A tyrosine on a surface loop, with an asparagine beside it, is the landmark of this site on beta-L-arabinobiosidase (HypBA2) from Bifidobacterium longum subsp. longum. The binder is an antibody Fv. All structures and binding outcomes here are computer predictions, not measurements.

Target sequence: TNVDSASKSTTNVAKDADVTGTTYAEKDTNYPAKNAVDGKTVMESFWGTKGSENKTDTLNIKFKDGKQKIDDIRLYFYQSSSSQTISGYAEPANYKLEYQKDDGTWAPIADQVRTPNYAGANYNRIQFTPVETTTIRVTFTPQAGMAVGVKEIEAYNT

Starting Fv: VH: QVQLVQSGAEVKKPGASVKVSCKAFGYTFTGHALHWVRQAPGQGLEWVGWIYPNSGNTNYAQKFQGRVTMTRDTSISTAYMELSRLRSDDTAVYYCARVYWGYDAFDIWGQGTMVTVSS VL: DIQMTQSPSSVSASVGDRVTIACRASESISSYLNWYQQRPGKAPQLLIYAASRLQSGVPSRFSGSGSGTDFTLTINSLQPEDFATYYCQQSWTYPYTFGGGTKLEIK

Backbone model:
């Protein structure tokens, strides 16, 4: 077993995670799902949903080191501005967080405290009752006429 | 302690507008989205849209787009839903409801405001 | 839009009975399914959220189960105060939609 994953730490267990299963895999090479787990929160490296025909899209995060205990997720959104060359992105209208149970089914993450409460333009911190899981996923509903860009998702045991 | 209190019943003619208020008590008004849901007499529930009081951002069901406006006054912890160009099939009880983040369940409901549209 | 189909539309049962109400979504909604009770002349009240989690203050005779497209509300040992209409609601994607309701009548 991975004893270190059960301890309090400052380690982002989502870094370099397997993003297979993400519902909109960027067909072009510009904004692939792996950009959401590459550790770059201050750069314009993001998973982008521009061009998706889905009503929602789901980012799937399978932890590199297997089962982890987590209680803290951080989401960083890309937001287009009038001065940027990358247009059509805004924070989602909402997002839903789930973890995978041992039997392979999904459950909503319980008892969330979100800062800010609705999706913020960049940084979002979600604290919750700890779960032990190999995989989390986040399902995003875009704002009307916009796409969702995820610069990074991080997961911690704090 | 936590509650949502709505304005009183309204009777309107077709073509008019109605503005329903929803005042929050016992929680941080700007910390939760408020949704509006209506129920025609003897019928089920229909989602109208939401407002997030902190930002003023809204999201409306396409059926109501162009006829509904949701606003708020954070100084008095009150949200408003205005529906214009009323017609007889807008007759319903209109509820405001608080959403609990992450599950989007409606955990606190106002008492409802009956809006009757008749000639 | 995700259509929510409830069955039965009404049920007549006796105090002490077990009642099961079904709700089916037209596409997967994961576990984002909520149940409400509405007594005549009153606003709906949340019973169950996230398919199976019991809202604070709701009696333990109420339970919910299911995921994906098929969900169930169960009331064990029916009480007189359970006479009401029950609605399911998906909270997966906008517009949030409700089932048509199940009216529970006490024999």
């Amino acid at each position: 077993t991975n004893v270190d994953s059960a301890s309090k730490s400052t380690t982002n267990v989502a870094k370099d995670a397997d993003v297979t299963g993400t519902t909109y895999a960027e067909k072009d090479t510009n904004y692939p799902a792996k950009n959401a787990v590459d550790g770059k929160t201050v750069m314009e490296s993001f998973w982008g949903t521009k061009g998706s025909e889905n009503k929602t899209d789901t980012l799937n995060i399978k932890f590199k080191d297997g089962k982890q205990k987590i209680d803290d997720i951080r989401l960083y959104f890309y937001q287009s501005s009038s001065s940027q060359t990358i247009s059509g992105y805004a924070e989602p209208a909402n997002y839903k967080l789930e973890y995978q149970k041992d039997d392979g089914t999904w459950a909503p993450i319980a008892d969330q405290v979100r800062t800010p409460n609705y999706a913020g333009a960049n940084y979002n911190r979600i604290q919750f009752t700890p779960v032990e899981t190999t995989t989390i996923r986040v399902t995003f509903t875009p704002q009307a006429g916009m796409a969702v860009g995820v610069k990074e998702i991080e997961a911690y045991n704090t | 302690q936590v509650q949502l209190v709505q304005s009183g019943a309204e009777v309107k003619k077709p073509g008019a507008s109605v503005k329903v208020s929803c005042k929050a008590f016992g929680y941080t008004f700007t910390g939760h989205a408020l949704h509006w849901v209506r129920q025609a007499p003897g019928q089920g529930l229909e989602w109208v849209g939401w407002i997030y009081p902190n930002s003023g951002n809204t999201n409306y069901a396409q059926k109501f787009q162009g006829r509904v406006t949701m606003t708020r006054d954070t100084s008095i912890s009150t949200a408003y839903m205005e529906l214009s160009r009323l017609r007889s099939d807008d007759t319903a009880v209109y509820y405001c409801a608080r959403v609990y983040w992450g599950y989007d369940a409606f955990d606190i409901w106002g008492q409802g405001t009956m809006v009757t549209v008749s000639s | 839009d995700i259509q929510m189909t409830q069955s039965p539309s009404s049920v007549s049962a006796s105090v002490g009975d077990r009642v099961t109400i079904a709700c089916r979504a037209s596409e997967s909604i994961s576990s984002y399914l909520n149940w409400y009770q509405q007594r005549p002349g009153k606003a709906p009240q949340l019973l169950i959220y996230a398919a199976s989690r019991l809202q604070s203050g709701v009696p333990s005779r109420f339970s919910g189960s299911g995921s994906g497209t098929d969900f169930t509300l169960t009331i064990n040992s029916l009480q007189p105060e359970d006479f009401a209409t029950y609605y399911c609601q998906q909270s997966w994607t906008y517009p949030y939609t409700f089932g048509g309701g199940t009216k529970l009548e006490i024999k």

Binder residues carry HC (heavy chain) or LC (light chain), and unprefixed residues are the target's. Numbering runs sequentially along each chain rather than by an antibody scheme.

At the start, the HC loops meet Asn117 and Tyr118, while the LC covers Lys96, Glu98 and Pro108. Each variant is built on and compared with the reference, the best design so far.

## Variant 1: HC 52 and 99

If HC Tyr52Asn + HC Val99Leu is made, binding is predicted to be better. In CDR-H2, the smaller HC Asn52 still rests against Tyr118. The HC Thr30 backbone gains a hydrogen bond to that tyrosine, while HC Trp101 loses contact with it. HC 99, in CDR-H3, has no steady target contact before or after.

Removing a bulky ring may let Tyr118 settle differently, but neither swap is tested alone here. This variant becomes the reference.

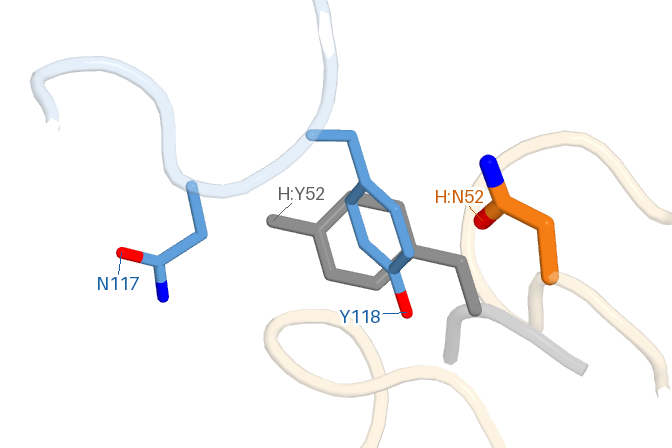
HC Tyr52Asn beside Asn117 and Tyr118, with the old side chain gray, the new one orange and target residues blue. Here and below, any dashes link polar atoms that lie close in one sampled model; the discussion ignores those that don't recur across predictions.

## Variant 2: HC 32 and 102

HC His32Tyr + HC Gly102Ala is predicted to be a wash. In CDR-H1, HC 32 only grazes Asn117 with either ring. The added methyl in CDR-H3 lies against Gln112 and Arg114, and HC Tyr100 and HC Trp101 gain hydrogen bonds to the target backbone. Losses may offset this, including the HC Thr30 bond to Tyr118 and the HC Trp101 contact with Arg114. The reference stands.

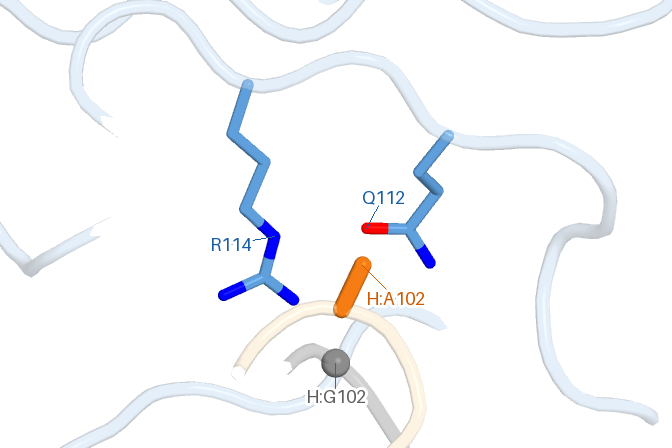
HC Gly102Ala with Gln112 and Arg114.

## Variant 3: HC 59 and 99

Where HC Asn59Ile + HC Leu99Val is made, predicted affinity is preserved. The CDR-H2 isoleucine just reaches Ala93, and HC 99 stays off the target. Since valine returns without evident cost, HC Tyr52Asn looks the likelier source of the earlier gain. Neither swap is kept.

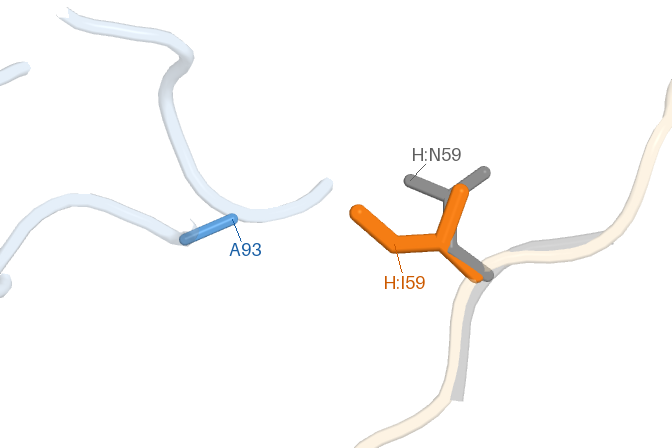
HC Asn59Ile near Ala93.

## Variant 4: LC 31

For LC Ser31Ile, the predicted call is sharply reduced binding. Both side chains sit against Pro108 from CDR-L1, but contacts shift elsewhere: HC Tyr103 loses its hydrogen bond to the Ile109 backbone, and HC Thr30 loses its bond to Tyr118. A larger, branched, nonpolar residue may fit poorly here and displace the Fv, with new contacts failing to compensate. Serine stays.

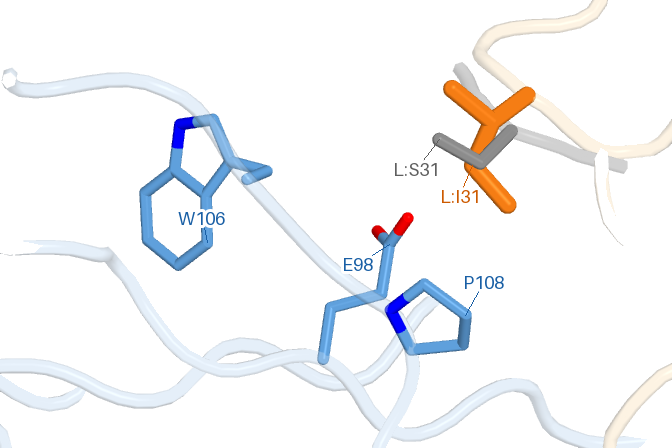
LC Ser31Ile with Glu98, Trp106 and Pro108.

## Variant 5: HC 54, 99 and 102

With HC Asn54Arg + HC Leu99Val + HC Gly102Ala in place, the modelled binder probably underperforms the reference. The CDR-H2 arginine lies against Tyr118 as the asparagine did, HC Ala102 meets Gln112, and the salt bridge from HC Asp104 to Lys96 disappears.

The other two swaps also appear in neutral variants, so suspicion falls on the long, charged arginine, though it is not isolated. The reference is unchanged.

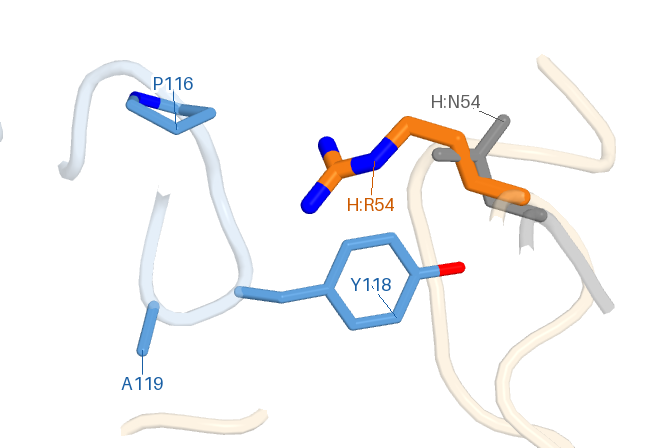
HC Asn54Arg with Pro116, Tyr118 and Ala119.

## Variant 6: HC 32 and 101

If the binder takes on HC His32Tyr + HC Trp101His, its engagement is expected to be enhanced. HC Tyr32 now rests firmly against Asn117. In CDR-H3, histidine gives up the tryptophan's contact with Arg114, touches both Asn117 and Tyr118, and hydrogen-bonds to the Asn117 backbone. HC Tyr103 adds a bond to the Gln112 backbone.

HC His32Tyr brings no gain in variant 2, so the compact, polar histidine may help either directly or by making room for the tyrosine. Both swaps enter the reference.

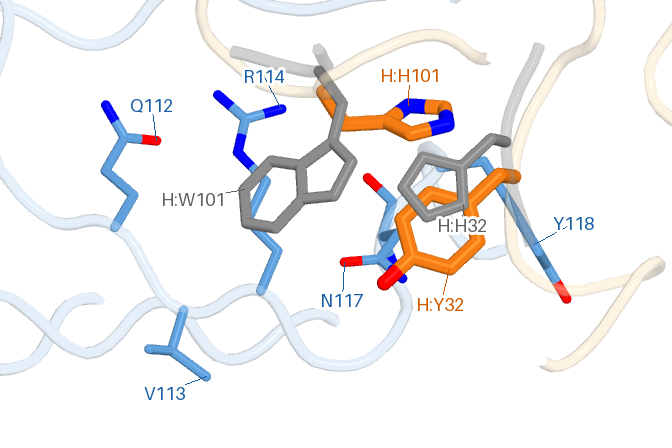
HC His32Tyr + HC Trp101His with Gln112, Arg114, Asn117 and Tyr118.

## Variant 7: HC 102

If HC Gly102Ala is made alone, predicted binding is comparable. Alanine turns a glancing contact with Gln112 into a steady one. Next door, HC His101 gains a backbone hydrogen bond to Arg114 but loses its bond to Asn117. This looks like an even trade, and glycine stays.

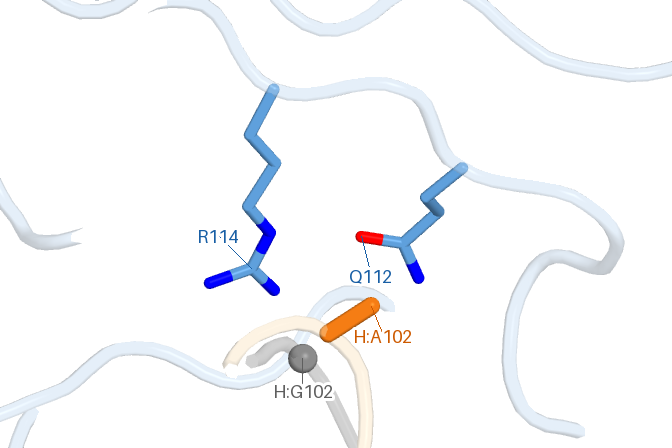
HC Gly102Ala beside Gln112 and Arg114.

## Variant 8: HC 33 and 102

HC Ala33Phe + HC Gly102Ala is computed to be a wash. The CDR-H1 phenylalanine reaches Tyr118, which alanine does not, and HC Ala102 again meets Gln112. The HC His101 bond to Asn117 and the HC Asp104 salt bridge to Lys96 are lost, perhaps cancelling the added ring contact. Neither swap is adopted.

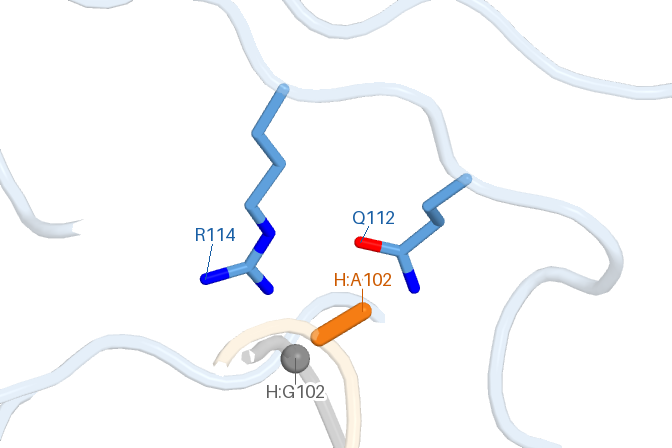
HC Gly102Ala, shown with Gln112 and Arg114.

## Variant 9: LC 95

Where LC Pro95Asp is made, predicted affinity drops steeply. The CDR-L3 proline only brushes Lys55, and aspartate makes no steady contact, so direct contacts explain little. Across the interface, HC Gly31 and HC His101 lose hydrogen bonds to Asn117, and HC Tyr103 loses its bond to Ile109.

Proline restricts the backbone and plausibly holds CDR-L3 in a shape that seats both chains. It is retained.

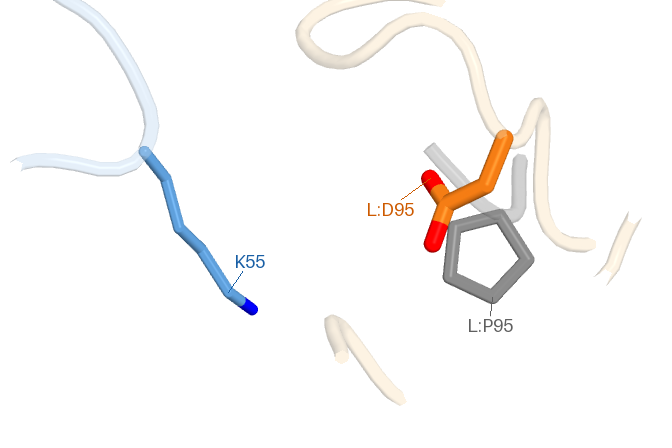
LC Pro95Asp near Lys55.

## Variant 10: HC 33 and 102, LC 53

For HC Ala33Phe + HC Gly102Ala + LC Arg53Trp, the predicted call is no real change in binding. In CDR-L2, arginine only skims Ala110, whereas tryptophan covers it and Pro108. HC Phe33 meets Tyr118, and HC Ala102 meets Gln112 and Arg114. Hydrogen bonds from HC His101 to Asn117 and from LC Tyr94 to Lys55 are lost, which may balance the extra packing. The reference holds.

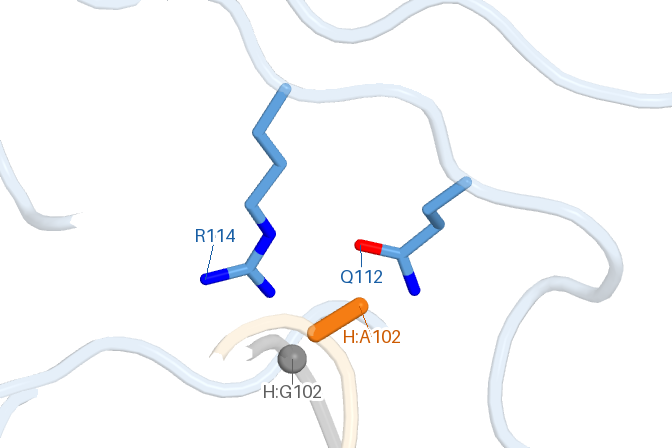
HC Gly102Ala next to Gln112 and Arg114.

## Variant 11: HC 33 and 99, LC 53

With HC Ala33Phe + HC Leu99Ile + LC Arg53Trp in place, the binder is predicted to slightly outperform the reference. LC Trp53 spreads over the nonpolar run of Pro108, Ile109 and Ala110, and HC Phe33 lies against Tyr118. HC Ile99 has no steady contact, and the HC His101 bond to Asn117 is lost again.

Variant 10 has the same rings, so the small edge may come from keeping HC Gly102 or from an indirect effect of HC Ile99. All three swaps carry forward.

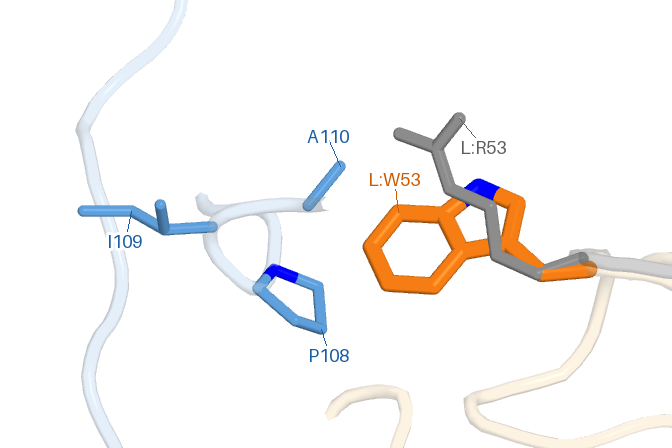
LC Arg53Trp with Pro108, Ile109 and Ala110.

## Variant 12: HC 31 and LC 94

If the binder takes on HC Gly31Leu + LC Tyr94Thr, its engagement is expected to be impaired. HC 31 keeps its backbone hydrogen bond to Asn117. In CDR-L3, threonine keeps the backbone bond to Lys55 but loses the tyrosine's hydrogen bond to Asn94 and its contact with Thr141. That shorter reach is the likelier cause, although the leucine cannot be cleared. Both swaps are dropped.

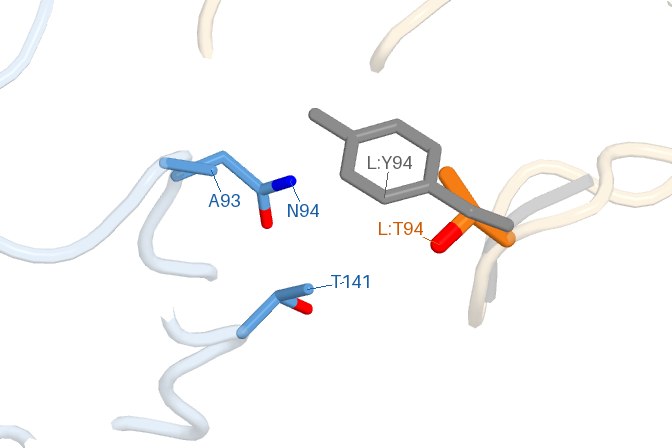
LC Tyr94Thr with Ala93, Asn94 and Thr141.

## Variant 13: HC 54 and 101

If HC Asn54Phe + HC His101Trp is made, binding is predicted to be comparable. Phenylalanine stays against Tyr118 but cannot supply the asparagine's hydrogen bond. Tryptophan touches Asn117 and Tyr118 as histidine does, while HC Tyr32 loses Asn117. A gained bond from LC Tyr32 to the Leu97 backbone may help compensate. The reference stands.

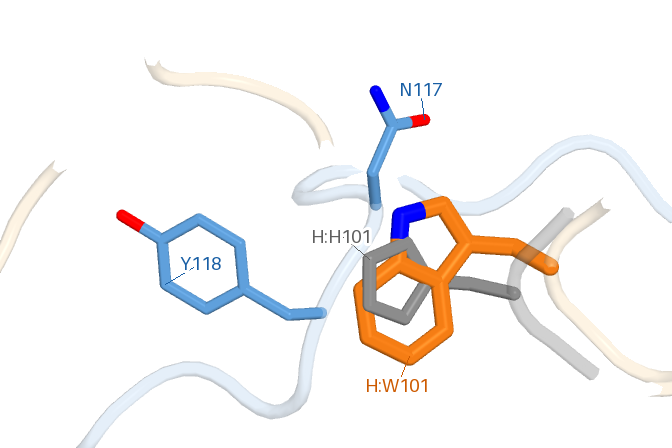
HC His101Trp with Asn117 and Tyr118.

## Variant 14: HC 100 and 102, LC 53

HC Tyr100Trp + HC Gly102Ala + LC Trp53Arg is expected to be a wash. Neither ring at HC 100 has a steady target contact here, and HC Ala102 meets Gln112. LC Arg53 exchanges the tryptophan's nonpolar contacts for a salt bridge with Asp111, suggesting that this edge accepts either chemistry. None of the swaps is kept.

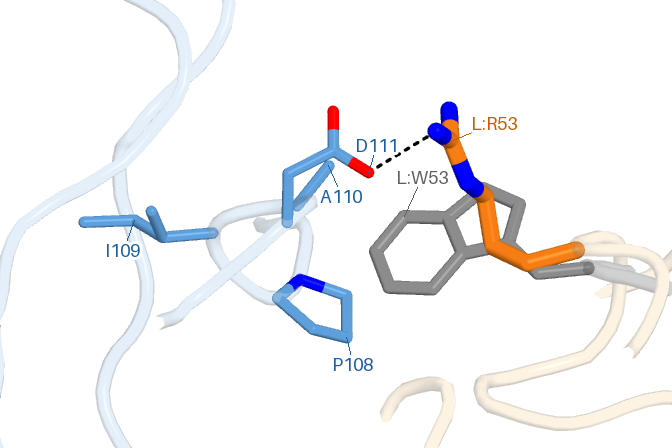
LC Trp53Arg with Pro108, Ile109, Ala110 and Asp111.

## The resulting design

Variant 11 is the best overall, with predicted binding far better than the start. It carries HC His32Tyr + HC Ala33Phe + HC Tyr52Asn + HC Val99Ile + HC Trp101His + LC Arg53Trp.

Final Fv: VH: QVQLVQSGAEVKKPGASVKVSCKAFGYTFTGYFLHWVRQAPGQGLEWVGWINPNSGNTNYAQKFQGRVTMTRDTSISTAYMELSRLRSDDTAVYYCARIYHGYDAFDIWGQGTMVTVSS VL: DIQMTQSPSSVSASVGDRVTIACRASESISSYLNWYQQRPGKAPQLLIYAASWLQSGVPSRFSGSGSGTDFTLTINSLQPEDFATYYCQQSWTYPYTFGGGTKLEIK

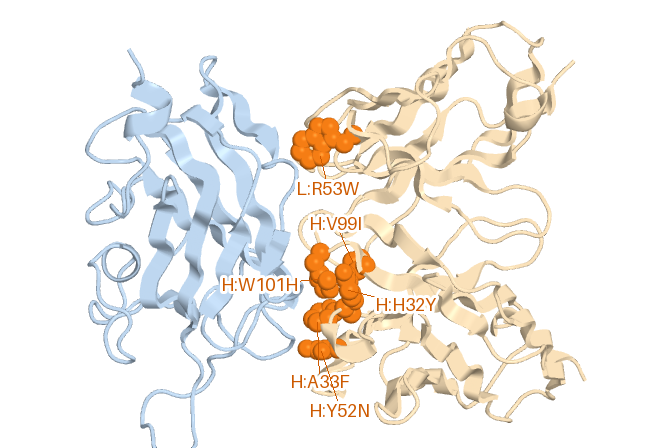
The final complex, with the target pale blue, the binder pale orange and side chains that differ from the start as orange spheres.

## What the target wants

The predictions favor surrounding Asn117 and Tyr118 with a mix of aromatic and compact polar residues: tyrosine at HC 32, phenylalanine at HC 33, asparagine at HC 52 and HC 54, and histidine at HC 101. These are supported as combinations, and tryptophan at HC 101 is tolerated alongside phenylalanine at HC 54.

Elsewhere, the favored design relies on aromatics. HC Tyr103 hydrogen-bonds to the backbone of Ile109, Asp111 and Gln112, LC Tyr32 and LC Trp92 lie against Lys96, and LC Tyr94 reaches Asn94 and Thr141. LC 53 appears to take tryptophan or arginine, while alanine at HC 102 adds contact without predicted benefit.

The predictions argue most strongly for keeping the small serine at LC 31 and the proline at LC 95, avoiding isoleucine and aspartate respectively. Less certainly, they also disfavor shortening LC Tyr94 or placing arginine at HC 54.